# Replacements in a minibinder against a bdelloid VWFA domain

The surface covered by this binder is an exposed β-strand edge, flanked by helices and loops, on a VWFA domain-containing protein from Bdelloidea. The starting design, a 76-residue minibinder, laid its first strand along that edge.

Target sequence: MTTSIDIAVCLDRSSSIAFYFKQIRLSLRSILNRALSCHQSDVRMALIEFQSHSHHWRTNIHPFTSSGDEFHEWIDAIEIENGNFNENKGIVDALGATLTLDWRPNVSHTYLYF

Starting binder: DDFNFDPSNGNTQIVIIIFTPDDDGDLVIVIIIFTIDKNGDVVDVTVIIFTVDVDDGRITRRRFRFLYRRRRRRRQ

Predicted complex (target, then binder):
């Protein structure tokens, strides 16, 4: 019996995230390793980078992959943007972007009861 | 920072993880876990929030669990 695990990571790439980036990378590697170590689990990971500043909208979406190496290459390639870090509206748009991902379960059923 | 993935009997888990700084520069980590049974029904929603203090690295953890048991309009 195979269990499906779809993971979407939303990451603020403002300059203040740089201070934590090493911890974030290690935490994500740990999460992936735990998910992949579950026998018969089918794991996919997507990455959504968002800016917390500027009206021009910069949500960078990496659709689901089953390749842990590809996911970590995306993490390693993140370029930190100089700018203000104290904006909340970027996270709302990043969450909206998760609705555009090709989740294996029907995501519309999930969100209707939230 | 340890996450337990417990794939109980073919249920599907949808996980959203958000990393963002707050206004004070502390790192906020929000983890939302939806557990979906084989019928497509959400049976559990868990929200875990970690805050890592920028000054001393102190971690504050809050956990919220919503047992989703409202199954109105079940079709047999």
């Amino acid at each position: 019996m195979t269990t499906s695990i779809d993971i979407a990571v939303c990451l603020d790439r403002s300059s203040s995230i740089a201070f934590y980036f090493k911890q974030i990378r290690l935490s994500l590697r740990s999460i992936l390793n735990r998910a992949l170590s579950c026998h018969q689990s089918d794991v996919r990971m997507a990455l959504i980078e968002f800016q917390s500043h500027s009206h021009h909208w910069r949500t960078n979406i990496h659709p689901f992959t089953s390749s842990g190496d590809e996911f970590h290459e995306w993490i390693d390639a993140i370029e930190i943007e100089n700018g203000n870090f104290n904006e909340n509206k970027g996270i709302v748009d990043a969450l909206g972007a998760t609705l555009t991902l090709d989740w294996r379960p029907n995501v519309s059923h999930t969100y209707l009861y939230f | 920072d340890d996450f337990n993935f417990d794939p109980s009997n073919g249920n599907t888990q949808i996980v959203i993880i958000i990393f963002t700084p707050d206004d004070d520069g502390d790192l906020v980590i929000v983890i939302i876990i939806f557990t979906i049974d084989k019928n497509g029904d959400v049976v559990d929603v868990t929200v875990i929030i970690f805050t890592v203090d920028v000054d001393d690295g102190r971690i504050t953890r809050r956990r919220f669990r919503f047992l989703y048991r409202r199954r109105r309009r079940r079709r047999q």

Every structure and outcome here was computed, and no affinity was measured. Each round made replacements in the binder, starting from the best design so far.

## Round 1: Leu27→Phe

Leu27, in the binder's second strand, lay against target Tyr20 and Ile24, its backbone hydrogen-bonded to that tyrosine. Scoring Leu27→Phe suggested poorer binding. The variant could not be placed reliably, so it is only an inference that the site prefers leucine's shape to a ring.

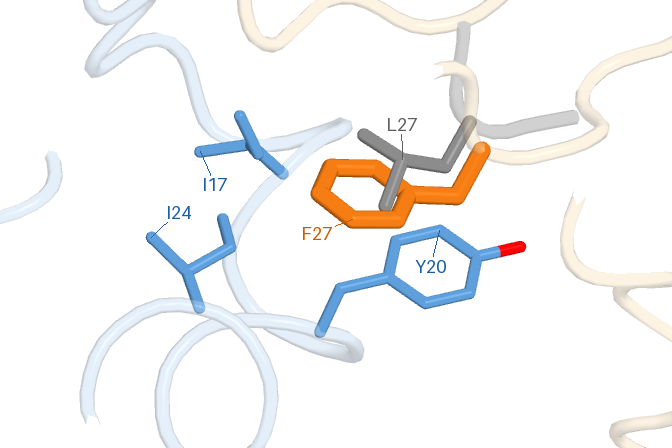
Leu27→Phe beside target Ile17, Tyr20 and Ile24, with the old side chain gray, the new one orange and target residues blue. These views use one predicted model apiece and draw its polar contacts as dashes; the description keeps to bonds found in a majority of the models.

## Round 2: Phe19→Asn and Leu27→Lys

Binder Phe19 paired with the target strand and covered target Val9, Ile24 and Leu28, adjoining Leu27's patch. The double replacement was a predicted step back from the start. No dependable pose emerged, but polar side chains probably suited this hydrophobic surface poorly.

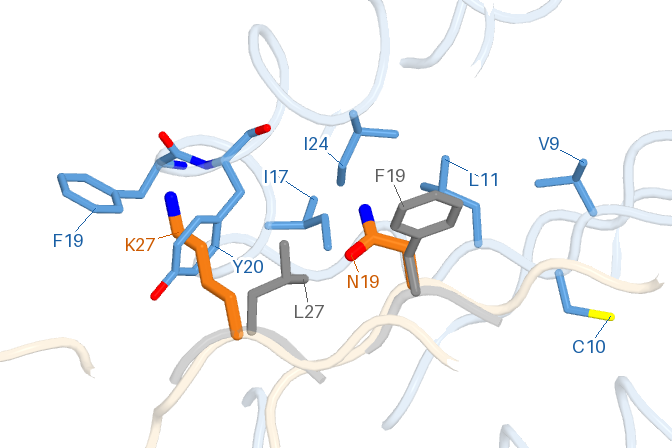
Phe19→Asn and Leu27→Lys, laid onto the earlier pose, near target Val9, Tyr20 and Ile24.

## Round 3: Asp2→Ala, Val15→Arg, Leu27→His and Tyr68→Lys

Val15 paired with the target strand and touched its Ile7, while Leu27 met target Tyr20 and Ile24. Asp2 grazed target Arg34, and Tyr68 had no regular partner. According to the prediction, this set made the binder far worse at holding the target. Its placement was uncertain; a charge beside target Ile7 is one possible cause.

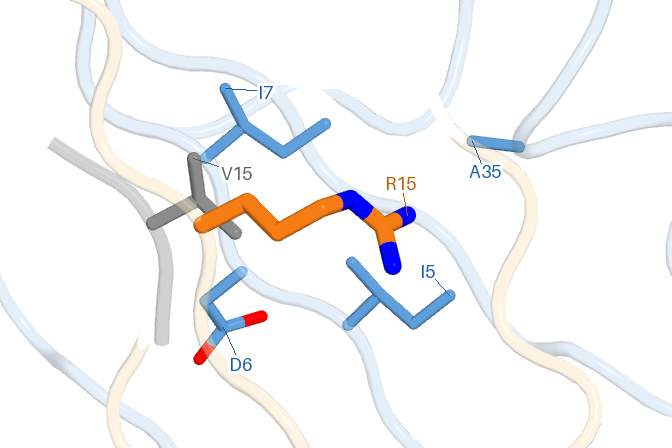
Val15→Arg, laid onto the earlier pose, near target Ile5, Asp6 and Ile7.

## Round 4: Pro7→Arg, Ile14→Leu, Leu27→Tyr and Phe34→Leu

Pro7 rested on target Cys38, Ile14 on target Trp103 and Pro105, and Leu27 on its helical patch; Phe34 skimmed target Tyr111. These replacements were expected to weaken binding. With four changes and no trustworthy pose, the cause stayed open.

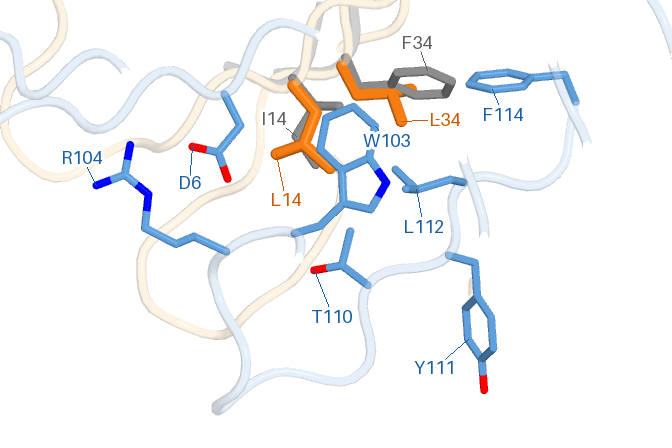
Ile14→Leu and Phe34→Leu with target Trp103, Arg104 and Tyr111.

## Round 5: Ile16→Ala, Ile18→Val, Leu27→Ser and Tyr68→Val

Ile18 contacted target Cys10, Ile91 and Leu95, and Ile16 brushed the neighbouring surface. Leu27 still covered target Tyr20 and Ile24, with Tyr68 unengaged. The calculation pointed to poorer binding. It gave no reliable pose, though shrinking three interface side chains plausibly cost hydrophobic burial.

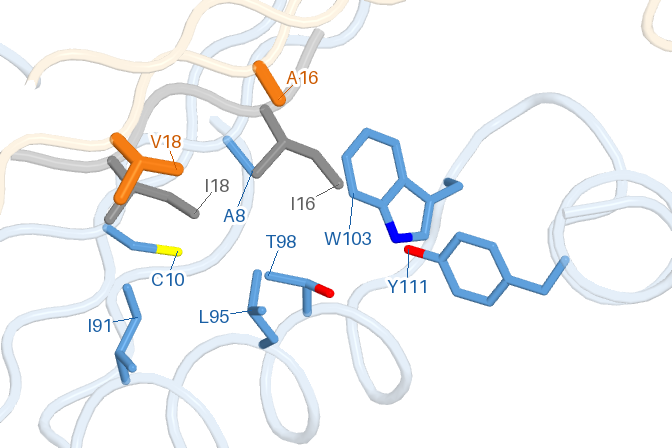
Ile18→Val and Ile16→Ala, laid onto the earlier pose, near target Cys10, Ile91, Leu95 and Trp103.

## Round 6: Ile17→Phe, Thr20→Val, Asp26→Trp and Val42→Phe

Binder Ile17 lay in the paired strand against target Ile7 and Ile31, and Thr20 hydrogen-bonded to target Asp12. Asp26 and Val42 only grazed target Tyr20 and Thr110, respectively. The variant was a computed regression, so the starting design stayed. Valine lacks threonine's hydrogen-bonding hydroxyl, but without a settled pose that explanation is tentative.

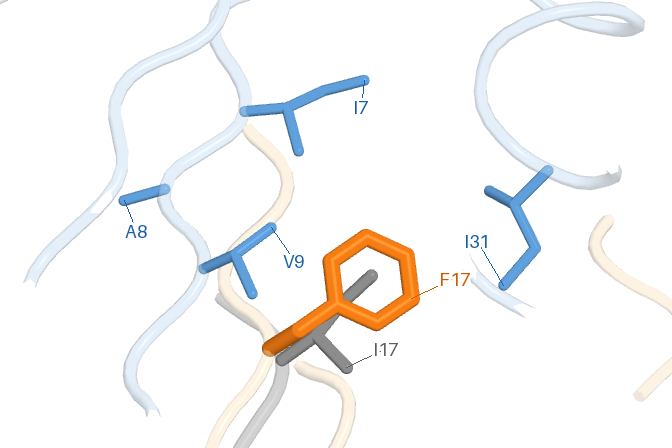
Ile17→Phe among target Ile7, Val9 and Ile31.

## Round 7: Pro21→Val

Pro21 ended the binder's first strand, against target Asp12 and Ser16. By the prediction, valine made the binder far better at holding the target, and it was carried forward.

Val21 nestled against target Ser16, Ile17 and Tyr20. Along the strand, binder Ile16, Ile17 and Thr20 gained packing with target Trp103, Val9 and Asp12, respectively, although binder Val52 lost its hydrogen bond to target Tyr20. Valine favors an extended backbone whereas proline disrupts strands, so it probably both seated the strand and filled a nonpolar corner.

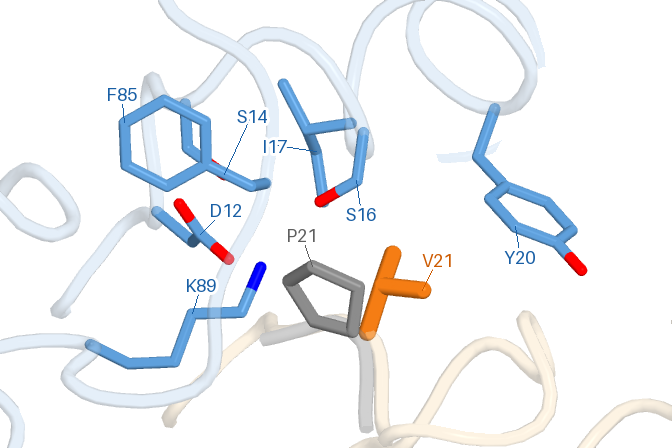
Pro21→Val with target Asp12, Ser16, Ile17 and Tyr20.

## Round 8: Ile14→Arg and Arg71→Thr

Ile14 now leaned on target Trp103, while Arg71 made no lasting contact. The pair was expected to improve binding, and both were kept. Arg14 retained the tryptophan contact and hydrogen-bonded to the backbone of target Arg104; binder Asp37 gained a backbone hydrogen bond to target Asn106. Arginine's nonpolar stem and polar tip may suit this spot, though neither replacement was tested alone.

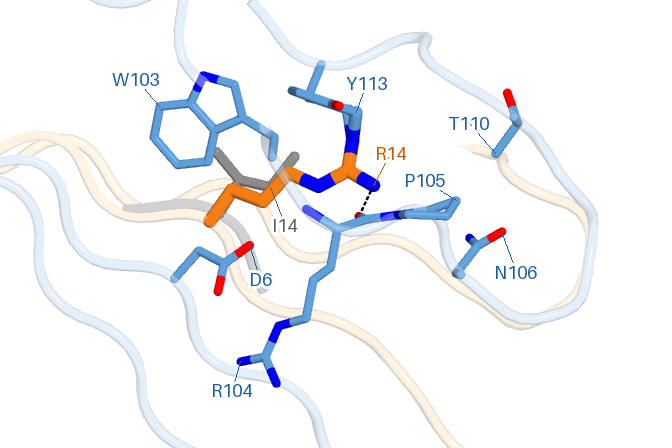
Ile14→Arg beside target Trp103, Arg104 and Pro105.

## Round 9: Ile16→Tyr

Ile16, midway along the first strand, touched target Trp103. Scoring the tyrosine suggested poorer binding. It added target Thr98, but binder Ile18 lost its packing with target Phe50, as did Thr20 with target Asp12. The larger ring may have nudged the strand out of place.

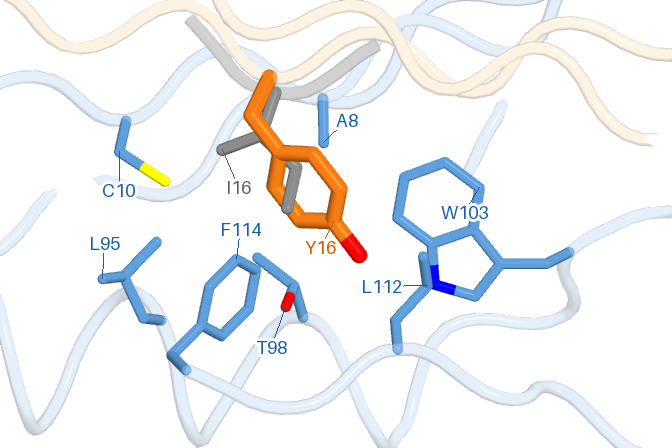
Ile16→Tyr with target Leu95, Thr98 and Trp103.

## Round 10: Val15→Thr

Val15 made backbone hydrogen bonds to target Asp6 and Ala8 and sat on target Ile7. Threonine fell behind the best design so far in the prediction. The contacts were unchanged and do not explain this; perhaps a hydroxyl was costly to bury against isoleucine.

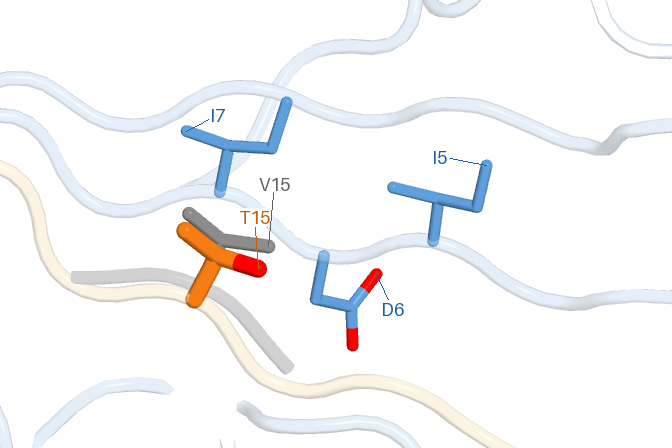
Val15→Thr opposite target Ile5, Asp6 and Ile7.

## Round 11: Pro7→Phe and Ser8→Glu

In the binder's N-terminal loop, Pro7 no longer had a steady partner, and Ser8 just reached target Met1. The prediction made the variant about equally good at holding the target, and it was not kept. Phe7 touched target Thr3, Ile5, Cys38 and Ser41, while Glu8 grazed Thr3. Other contacts appeared too, but the loss of binder Asp37's hydrogen bond may have helped offset them.

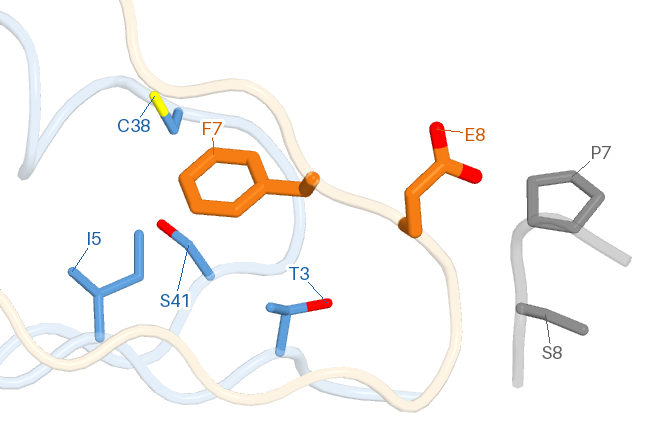
Pro7→Phe and Ser8→Glu near target Thr3, Ile5, Cys38 and Ser41, with the old binder laid onto the new pose.

## Round 12: Ile17→Phe, Ile18→Asn, Lys38→Met and Asn39→His

Binder Ile17 faced target Ile7, Val9 and Ile31; on the sheet's other side, Ile18 faced target Cys10, Phe50 and Leu95. Loop residues Lys38 and Asn39 had little or no contact. The set was expected to weaken binding greatly. Phe17 kept the same partners, but Asn18 held only Cys10, and binder Thr20 let go of target Asp12. An amide in a hydrophobic pocket is a likely, though unisolated, cause.

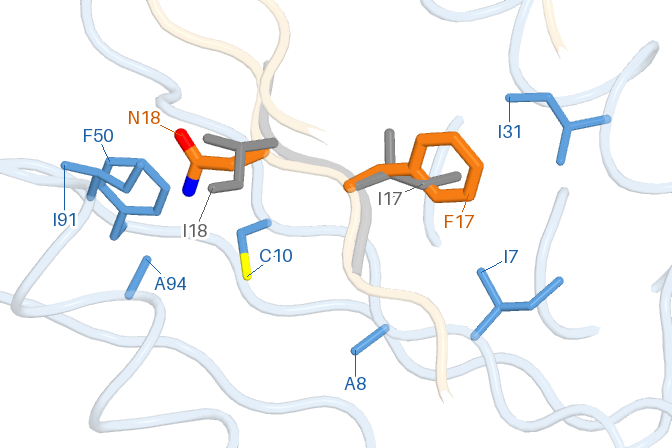
Ile17→Phe and Ile18→Asn with target Ile7, Cys10, Ile31 and Phe50.

## Round 13: Ile18→Tyr and Phe19→Gln

Ile18 occupied that same pocket, and binder Phe19 covered target Val9, Leu11, Ile24 and Leu28. Modelling the pair indicated poorer binding. Tyr18 traded target Phe50 and Leu95 for Ile91. Gln19 preserved strand pairing and added a hydrogen bond to target Asp12's backbone, but packed against Ile24 alone. That bond apparently could not repay the lost burial.

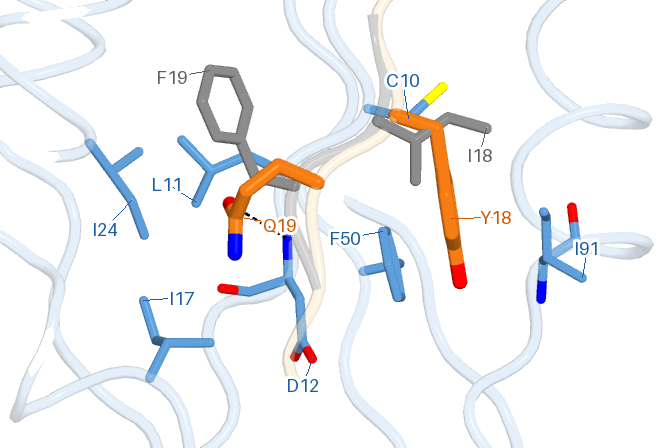
Phe19→Gln and Ile18→Tyr with target Cys10, Asp12, Ile24, Phe50 and Ile91.

## Round 14: Arg14→Glu and Ile16→Val

Both old residues touched target Trp103, and Arg14 also bonded to target Arg104's backbone. The result was a predicted setback. Both tryptophan contacts survived, but the hydrogen bond disappeared, presumably because glutamate cannot donate to a carbonyl. The smaller valine may also have contributed.

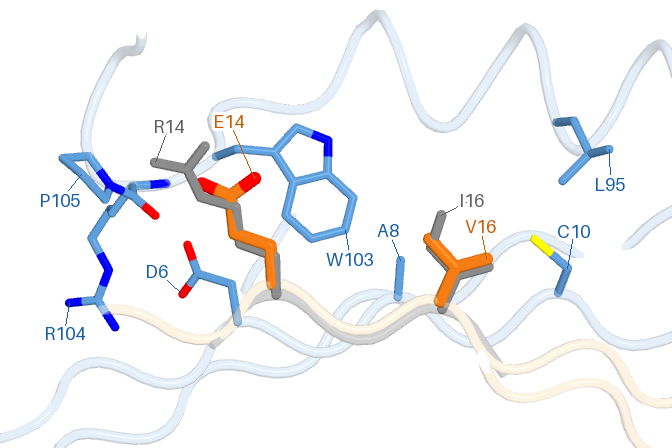
Arg14→Glu and Ile16→Val near target Asp6, Trp103 and Arg104.

## Round 15: Asp1→Pro, Pro7→Phe, Gln13→Tyr and Ile17→Val

Asp1 and Pro7 lacked steady contacts, Gln13 paired through its backbone with target Ser4 and Asp6, and binder Ile17 touched target Ile7, Val9 and Ile31. According to the prediction, the new binder held the target better, and all four replacements were retained.

Tyr13 kept the pairing and added packing against target Thr3 and Ile5, while Phe7 met target Ile5, Arg34, Ala35 and Cys38. Val17 gave up target Ile7, and Pro1 skimmed target Gln23 and Ser27. The binder's loop also gained backbone hydrogen bonds to target Thr3 and Arg34. The two rings may have secured this end together, since Phe7 had brought no net gain alongside Glu8.

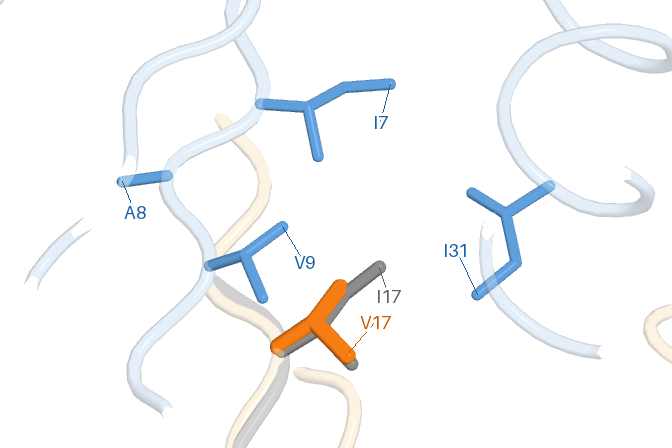
Ile17→Val among target Ile7, Val9 and Ile31.

## Round 16: Phe7→Leu and Asp26→Tyr

Phe7 bridged target Ile5, Arg34, Ala35 and Cys38, while Asp26 brushed target Tyr20. These replacements were expected to weaken binding. Leu7 reached only Cys38, the loop's new hydrogen bonds vanished, and Tyr26 remained peripheral. This hints that the phenylalanine ring helped position the loop.

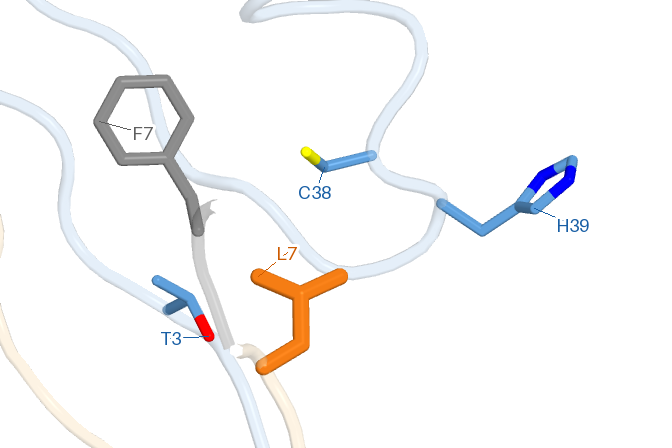
Phe7→Leu near target Thr3, Cys38 and His39, with the old binder laid onto the new pose.

## Round 17: Val15→Ile and Asp26→Asn

Val15 still sat on target Ile7 within the paired strand, with Asp26 at the fringe of target Tyr20. Scoring the pair suggested better binding, and both were kept. Their partners stayed the same, while binder Phe3 shifted from target Arg34 to Ser27 and Ser30. Isoleucine may have filled the space more fully, but removing aspartate's charge could also have mattered.

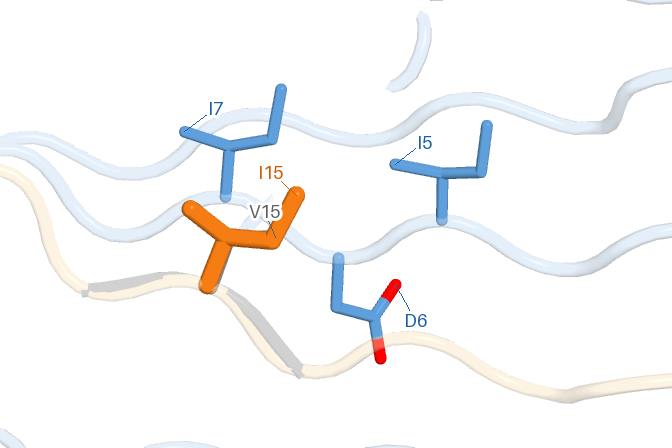
Val15→Ile opposite target Ile5, Asp6 and Ile7.

## The accumulated replacements

The best design overall came from round 17 and carried Asp1→Pro, Pro7→Phe, Gln13→Tyr, Ile14→Arg, Val15→Ile, Ile17→Val, Pro21→Val, Asp26→Asn and Arg71→Thr. It was predicted to bind far better than the start, with a confidently modelled interface.

Final binder: PDFNFDFSNGNTYRIIVIFTVDDDGNLVIVIIIFTIDKNGDVVDVTVIIFTVDVDDGRITRRRFRFLYRRTRRRRQ

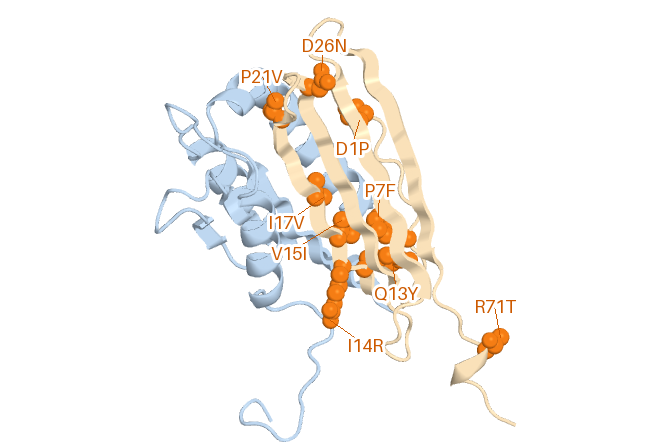
The final complex, with the target pale blue, the binder pale orange and side chains that differ from the start as orange spheres.

## What this target wants

The predictions favor a binder strand that pairs with the target's backbone from Ser4 to Asp12 and is hydrophobic on both faces. Binder Ile15, Val17 and Phe19 cover the side bearing target Ile7, Val9, Ile24 and Ile31, while binder Ile16 and Ile18 meet target Cys10, Phe50, Leu95 and Trp103. The clearest single preference is valine over proline at binder position 21, with Leu27 nearby on target Tyr20.

Polar groups appear to fit where they have partners, as binder Thr20 does with target Asp12, and Arg14 with the backbone of target Arg104. That arginine and the aromatic rings at binder positions 7 and 13 are supported only by combined replacements. The predictions argue against threonine at binder position 15, tyrosine at 16 and phenylalanine at 27, and, less directly, against glutamate at 14 and polar side chains at 18, 19 or 27.